Antibody Fv variants against a Gfa-like protein

The target was a Gfa-like protein, and the sequence used may represent one domain of it. The binding site combined strand surfaces, short helical stretches and loops, including a proline-rich C-terminal tail.

Target sequence: MNDRIRTGGCLCGAVRYEVSGEPYIAGLCHCTKCRKLTGSAFSATANWRQDQFVMTGSVQTYDRRQFCPACGSRLFFLFEGGMEIFLGTLDDAPYGITPHLEVWTTRREPWLPQMPGVDTHEQNPPPL

Starting Fv: VH: QVQLQQSGPRLVRPSQTLSLTCAISGDSVSADQLYWNWIRQSPSRGLEWLGYTSNQIEWFNDYAVSVKSRITVNPDTSRNQFTLQLNSVTPEDTALYYCARGGNYTKPEYWGQGTLVTVSS VL: QSALTQPASVSGSPGQSITISCTGTSSDIGRYNFISWYQQHPDKAPKVLLYYVSVRASGVSSRFSGSKSGNTASLTISGLQAEDQADYHCSSGNTNNSLVFGGGTKLTVL

All structures and outcomes described here were predicted by a model, and none was measured in an experiment. Numbering is sequential along each chain and follows no antibody scheme.

In the starting design, both antibody chains met the target's tail between N124 and L128. The heavy-chain loops also reached target T32, K33, R64, R65 and F77, while light-chain residues lay against target Y24, I25, L101, D119 and H121. Each mutant was made from the best design so far and compared with it.

1. The first mutant combined Y to H at heavy-chain position 52 with E to G at heavy-chain position 109. The tyrosine, in CDR-H2, had rested on target P127, and the glutamate, in CDR-H3, had sat near the like-charged target E80. The mutant ranked worse and was set aside. It could not be placed reliably on the target, so there were no new contacts to show which mutation was responsible.

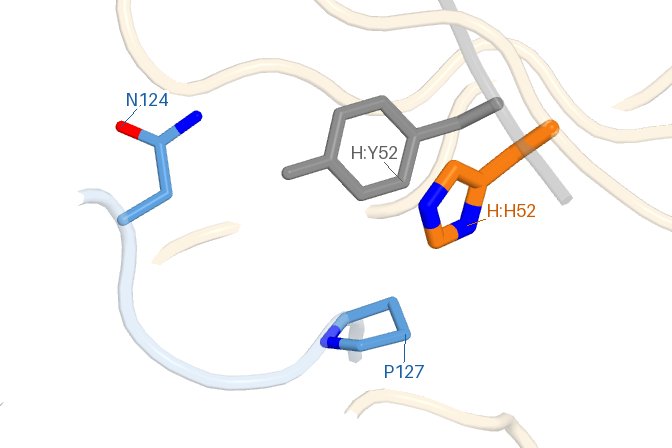
Y to H at heavy-chain position 52 near target N124 and P127, with the old side chain in gray, the new one in orange and target residues in blue. Here and below, any dashes link polar atoms that lie close in one sampled model; the text counts only contacts that most of the models share.

2. N to W at heavy-chain position 104 replaced a CDR-H3 residue that had no consistent contact with the target. Predicted binding was essentially unchanged, and the starting design was retained. The tryptophan lay against target V103, N124 and P125. A broad ring suits valine and proline surfaces, but the added contact brought no evident benefit here.

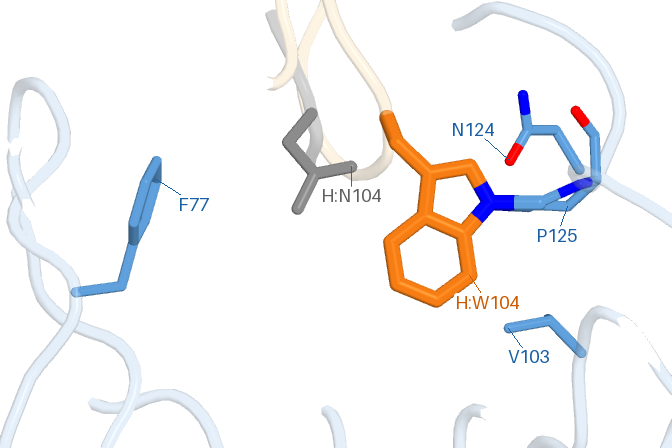
N to W at heavy-chain position 104, with target F77, V103, N124 and P125.

3. In CDR-H1, N to R at heavy-chain position 37 altered a residue that had touched target L128. This mutation was predicted to destabilize the complex severely and was dropped. No dependable binding pose emerged. A long, charged arginine may have been hard to accommodate where a compact, neutral residue had met the target's terminal leucine.

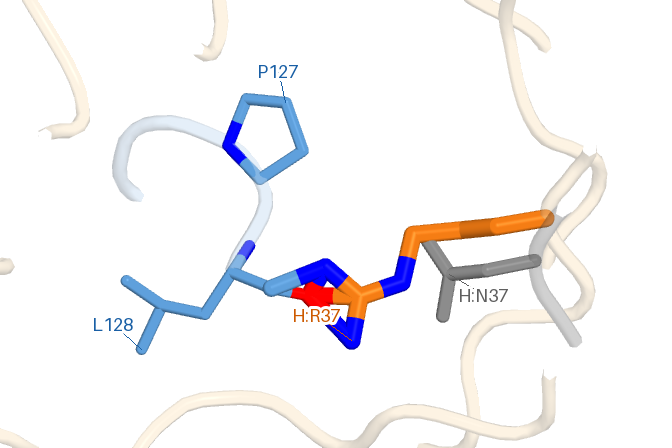
N to R at heavy-chain position 37, with target P127 and L128.

4. K to M at heavy-chain position 107 changed a CDR-H3 residue that had packed against target L128 and shared a backbone-to-backbone hydrogen bond with it. Predicted binding was reduced, so the starting design stood. The modelled pose was too uncertain to explain the loss, though the result suggested that simply making this side chain hydrophobic was not enough to favor the site.

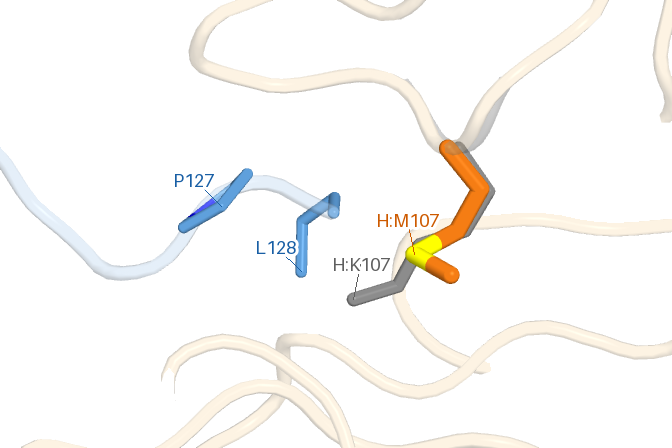
K to M at heavy-chain position 107, with target P127 and L128.

5. This mutant paired E to L at heavy-chain position 58 with L to K at light-chain position 99. The CDR-H2 glutamate had lacked a stable target partner, whereas the CDR-L3 leucine had contacted target L128. The pair ranked far worse and was discarded. The model found no convincing placement for it. Putting a charge into a leucine-to-leucine contact was a plausible cause, but the two mutations were not tested separately.

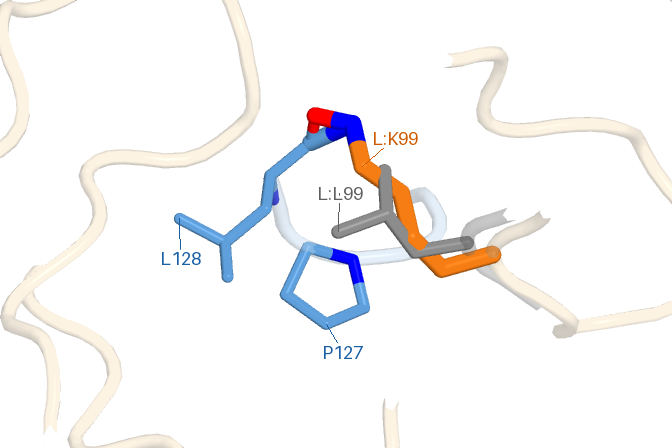
L to K at light-chain position 99, with target P127 and L128.

6. I to H at heavy-chain position 57 was combined with V to D at light-chain position 55. The isoleucine, in CDR-H2, had lain against target T32 and K33, and the valine, in CDR-L2, against target Y24. Together they were expected to hurt binding badly, and neither was kept. The complex could not be modelled with confidence. Aspartate may have been a poor partner for the target's aromatic ring, or histidine may have fitted poorly at its own site.

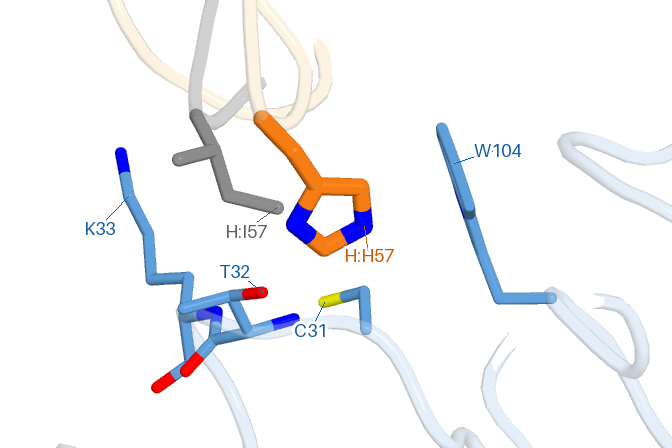
I to H at heavy-chain position 57, with the mutant laid onto the earlier design's pose beside target C31, T32, K33 and W104.

7. K to P at heavy-chain position 107 again replaced the lysine that had met target L128 through packing and a backbone hydrogen bond. Predicted binding improved greatly, and this mutant became the best design so far. Proline kept the packing without the hydrogen bond. Nearby, heavy-chain R101 gained a salt bridge to target E80, and heavy-chain T106 reached target F79. Heavy-chain Y35 lost contact with target N124, as did light-chain F34 with target L101. Since flexible methionine had ranked worse here, the likely advantage was proline's constrained backbone, which may have held CDR-H3 in a shape suited to the site.

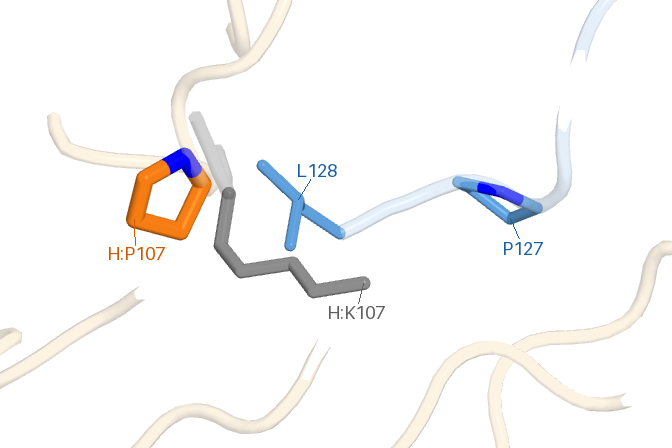
K to P at heavy-chain position 107, with target P127 and L128.

8. With that proline in place, I to D at heavy-chain position 57 was paired with N to W at heavy-chain position 104. The isoleucine had touched target T32 and K33, and in this background the asparagine had hydrogen-bonded to target E84. The mutant ranked better, and both mutations were carried forward. The aspartate formed a salt bridge with target R107 and hydrogen bonds to target T32 and the backbone of T32 and K33, while also touching target C31 and W104. The new tryptophan lay against target C29, V103, W104, N124 and P125. Elsewhere, salt bridges from heavy-chain D27 to target R64 and from heavy-chain D32 to target K33 were lost. A carboxylate suits backbone amides with an arginine nearby, which may explain the gain. The tryptophan had been neutral alone, but in a different background, so the credit could not be firmly assigned.

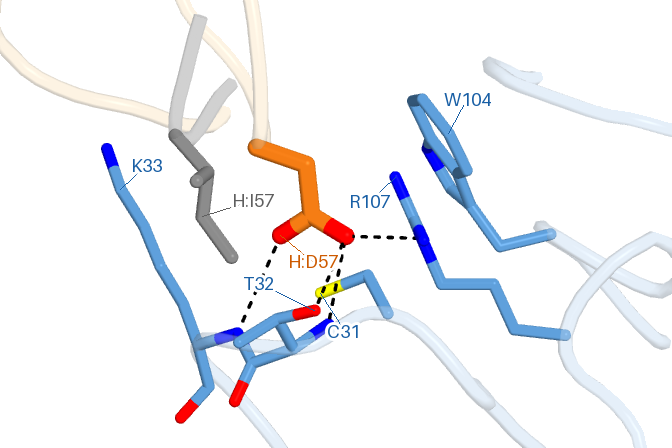
I to D at heavy-chain position 57, with the old binder laid onto the new pose beside target C31, T32, K33, W104 and R107.

9. Y to A at heavy-chain position 35 came with Y to R at light-chain position 32. The CDR-H1 tyrosine had touched target N124 and P127 and hydrogen-bonded to the backbone of P125. The CDR-L1 tyrosine had covered target D119, H121 and P126. Predicted binding was sharply reduced, and the mutant was rejected. Alanine retained only the contact with target P127, and arginine made a salt bridge to target D119. Heavy-chain W104 also lost contact with target C29 and V103. The new charge pair apparently could not make up for removing two rings from around the tail, though the share of each was unresolved.

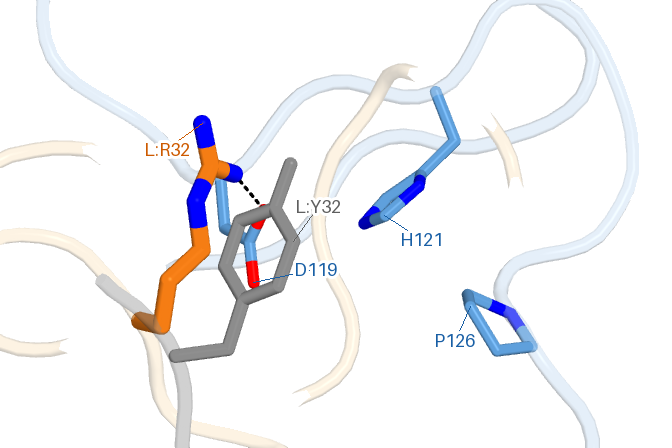
Y to R at light-chain position 32, with target D119, H121 and P126.

10. Q to K at heavy-chain position 33 changed a CDR-H1 residue that had leaned on target F77. The mutant ranked about level with the best design so far and was not adopted. Lysine preserved that contact and added a salt bridge to target E84. The cost of stripping water from the two charges may have offset their attraction.

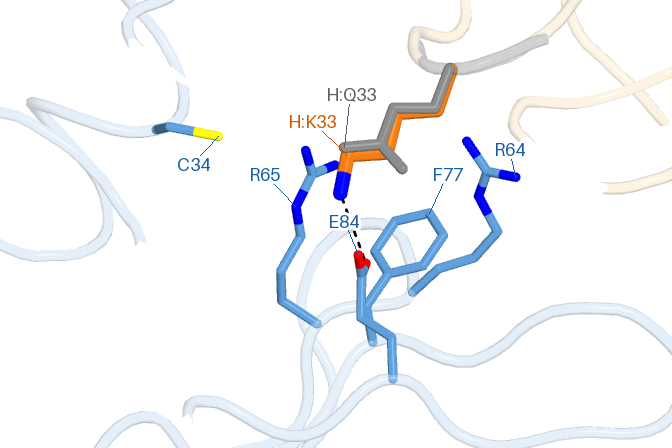
Q to K at heavy-chain position 33, with target C34, R64, R65, F77 and E84.

11. Q to K at heavy-chain position 33 was next combined with G to A at light-chain position 93. The glutamine had contacted target F77, and the CDR-L3 glycine had only grazed target P126 and P127. The pair was expected neither to help nor to hurt, and it was not kept. Lysine again met target F77 and E84 but also lay near the positive target R65. Alanine remained as marginal a contact as glycine, suggesting that there was room for a methyl group but little to gain from it.

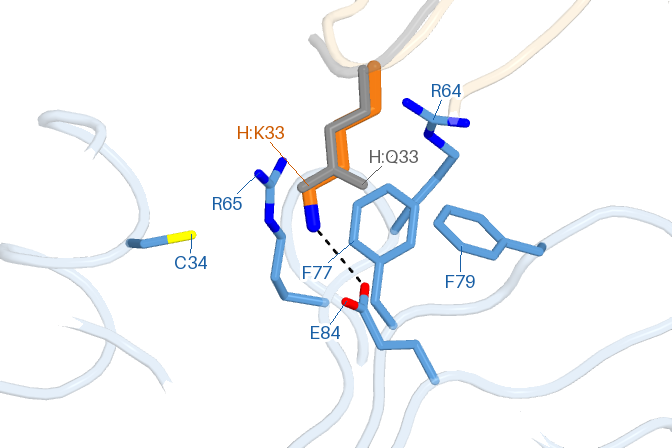
Q to K at heavy-chain position 33, with target C34, R64, R65, F77, F79 and E84.

12. Two light-chain mutations were made together, F to Y at position 34 and G to L at position 93. The CDR-L1 phenylalanine had packed against target L101, P126 and L128, while the glycine had brushed target P126 and P127. This combination was predicted to destabilize the complex and was dropped. Tyrosine kept target P126 and L128 but lost L101. Leucine settled against target P126, which light-chain Y32 no longer touched. Extra bulk from either mutation may have disturbed the fit around the tail.

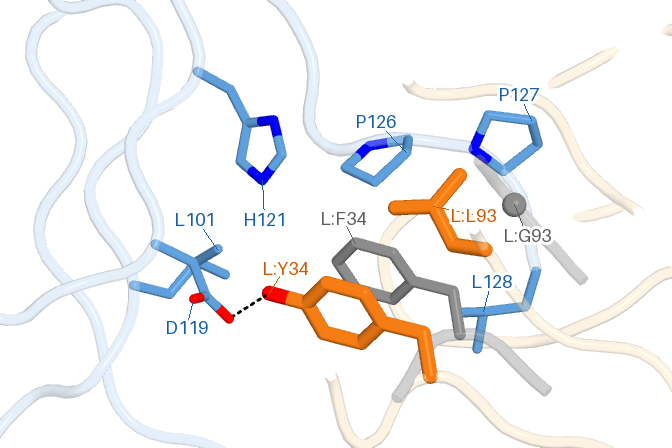
F to Y at light-chain position 34 and G to L at light-chain position 93, with target L101, D119, H121, P126, P127 and L128.

13. Y to M at heavy-chain position 35 replaced the tyrosine that had contacted target N124, P127 and the backbone of P125. Predicted binding stayed about the same, and tyrosine was retained. Methionine touched only target P127, but heavy-chain Y52 and F60 picked up target N124, and heavy-chain W49 reached target P127. The tyrosine's hydrogen bond therefore seemed dispensable, perhaps because neighbors compensated.

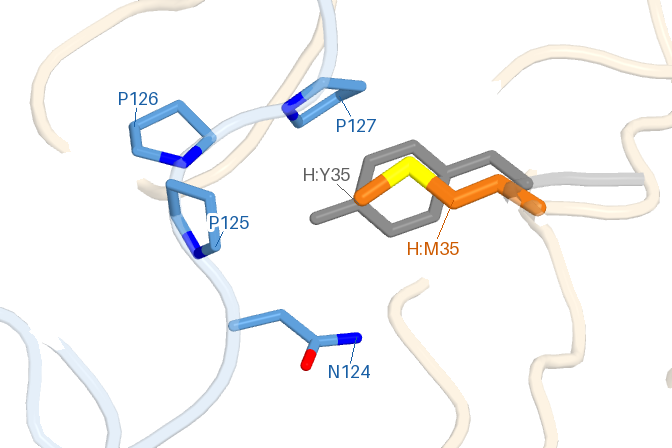
Y to M at heavy-chain position 35, with target N124, P125, P126 and P127.

14. This mutant carried two heavy-chain mutations, Y to R at position 52 and Y to K at position 105. The first tyrosine had rested on target P127, and the second, in CDR-H3, on target I25, L101 and P125. The ranking was effectively unchanged, so neither was taken forward. Arginine only skimmed target P125, while lysine formed a salt bridge with target E84. Heavy-chain D27 also regained its salt bridge to target R64. These charge pairs may have balanced the lost aromatic packing.

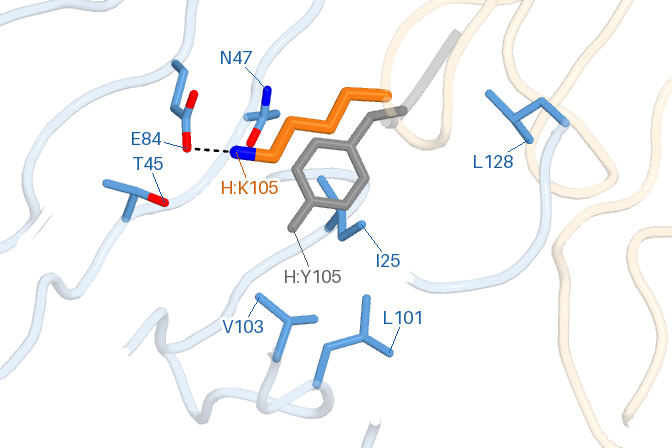
Y to K at heavy-chain position 105, with target I25, T45, N47, E84, L101, V103 and L128.

15. Q to M at heavy-chain position 56 accompanied Y to L at heavy-chain position 105. The CDR-H2 glutamine had lain against target W104, and the tyrosine against target I25, L101 and P125. The complex was predicted to be about as stable as before, and the best design so far stood. Methionine made a backbone hydrogen bond to target K33, and leucine kept only target L101. Contacts elsewhere were both gained and lost, suggesting that the interface could adjust to different side chains at these positions.

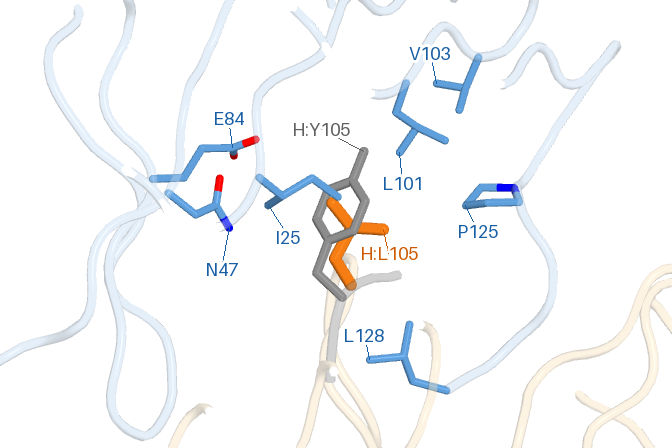
Y to L at heavy-chain position 105, with target I25, N47, E84, L101, V103, P125 and L128.

16. Q to K at heavy-chain position 33 was paired with F to V at heavy-chain position 60. The glutamine had touched target F77, and the CDR-H2 phenylalanine target Q123. The mutant ranked better, and both mutations were kept. Lysine again contacted target F77 and paired with E84, close to R65. Valine touched both target Q123 and W104. Its neighbor, heavy-chain E58, gained packing against target W104 and a hydrogen bond to target Q123, and heavy-chain D32 recovered its salt bridge to target K33. Because the lysine alone had been neutral in the same background, the gain pointed to valine, either by itself or together with lysine. The smaller side chain may have let CDR-H2 settle closer to the target.

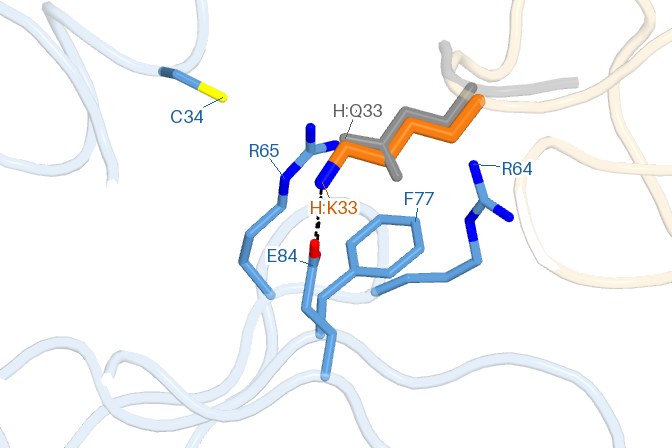
Q to K at heavy-chain position 33, with target C34, R64, R65, F77 and E84.

Mutant 16 was the best design overall. It ranked far better than the start, and its interface was predicted with confidence. It carried five heavy-chain mutations: Q to K at position 33, I to D at position 57, F to V at position 60, N to W at position 104 and K to P at position 107.

Final Fv: VH: QVQLQQSGPRLVRPSQTLSLTCAISGDSVSADKLYWNWIRQSPSRGLEWLGYTSNQDEWVNDYAVSVKSRITVNPDTSRNQFTLQLNSVTPEDTALYYCARGGWYTPPEYWGQGTLVTVSS VL: QSALTQPASVSGSPGQSITISCTGTSSDIGRYNFISWYQQHPDKAPKVLLYYVSVRASGVSSRFSGSKSGNTASLTISGLQAEDQADYHCSSGNTNNSLVFGGGTKLTVL

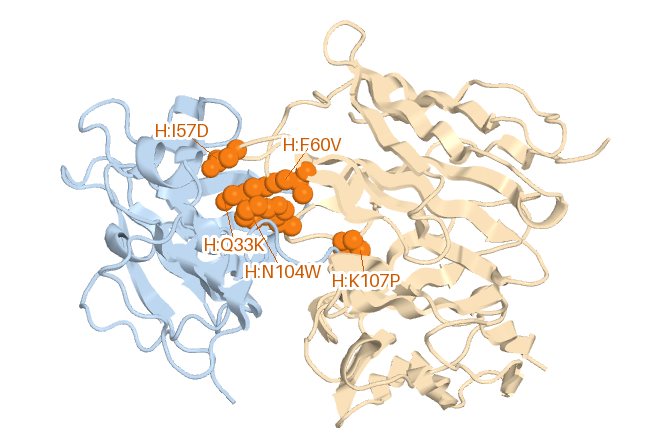
The whole final complex, with the target in pale blue, the binder in pale orange and side chains that differ from the start as orange spheres.

Taken together, the predictions favored a binder that surrounded the target's tail with nonpolar and aromatic side chains. The clearest preference was for proline at heavy-chain position 107, against target L128. In CDR-H2, they favored aspartate at heavy-chain position 57, facing target T32, K33 and R107, and a compact valine at position 60, beside target W104 and Q123. Heavy-chain W104 and K33 added contacts in the best design, although each improved the ranking only as part of a pair. Heavy-chain positions 35, 56 and 105 tolerated some substitutions without gain.

The predictions also favored keeping heavy-chain N37 and light-chain Y32, F34 and L99 around the tail, a small residue at light-chain position 93, and light-chain V55 against target Y24. The light-chain preferences were less certain because all came from double mutants. The changes to avoid were methionine at heavy-chain position 107, new positive charges beside target L128, and probably an acid against target Y24, extra bulk near target P126, or the joint loss of the rings at heavy-chain position 35 and light-chain position 32.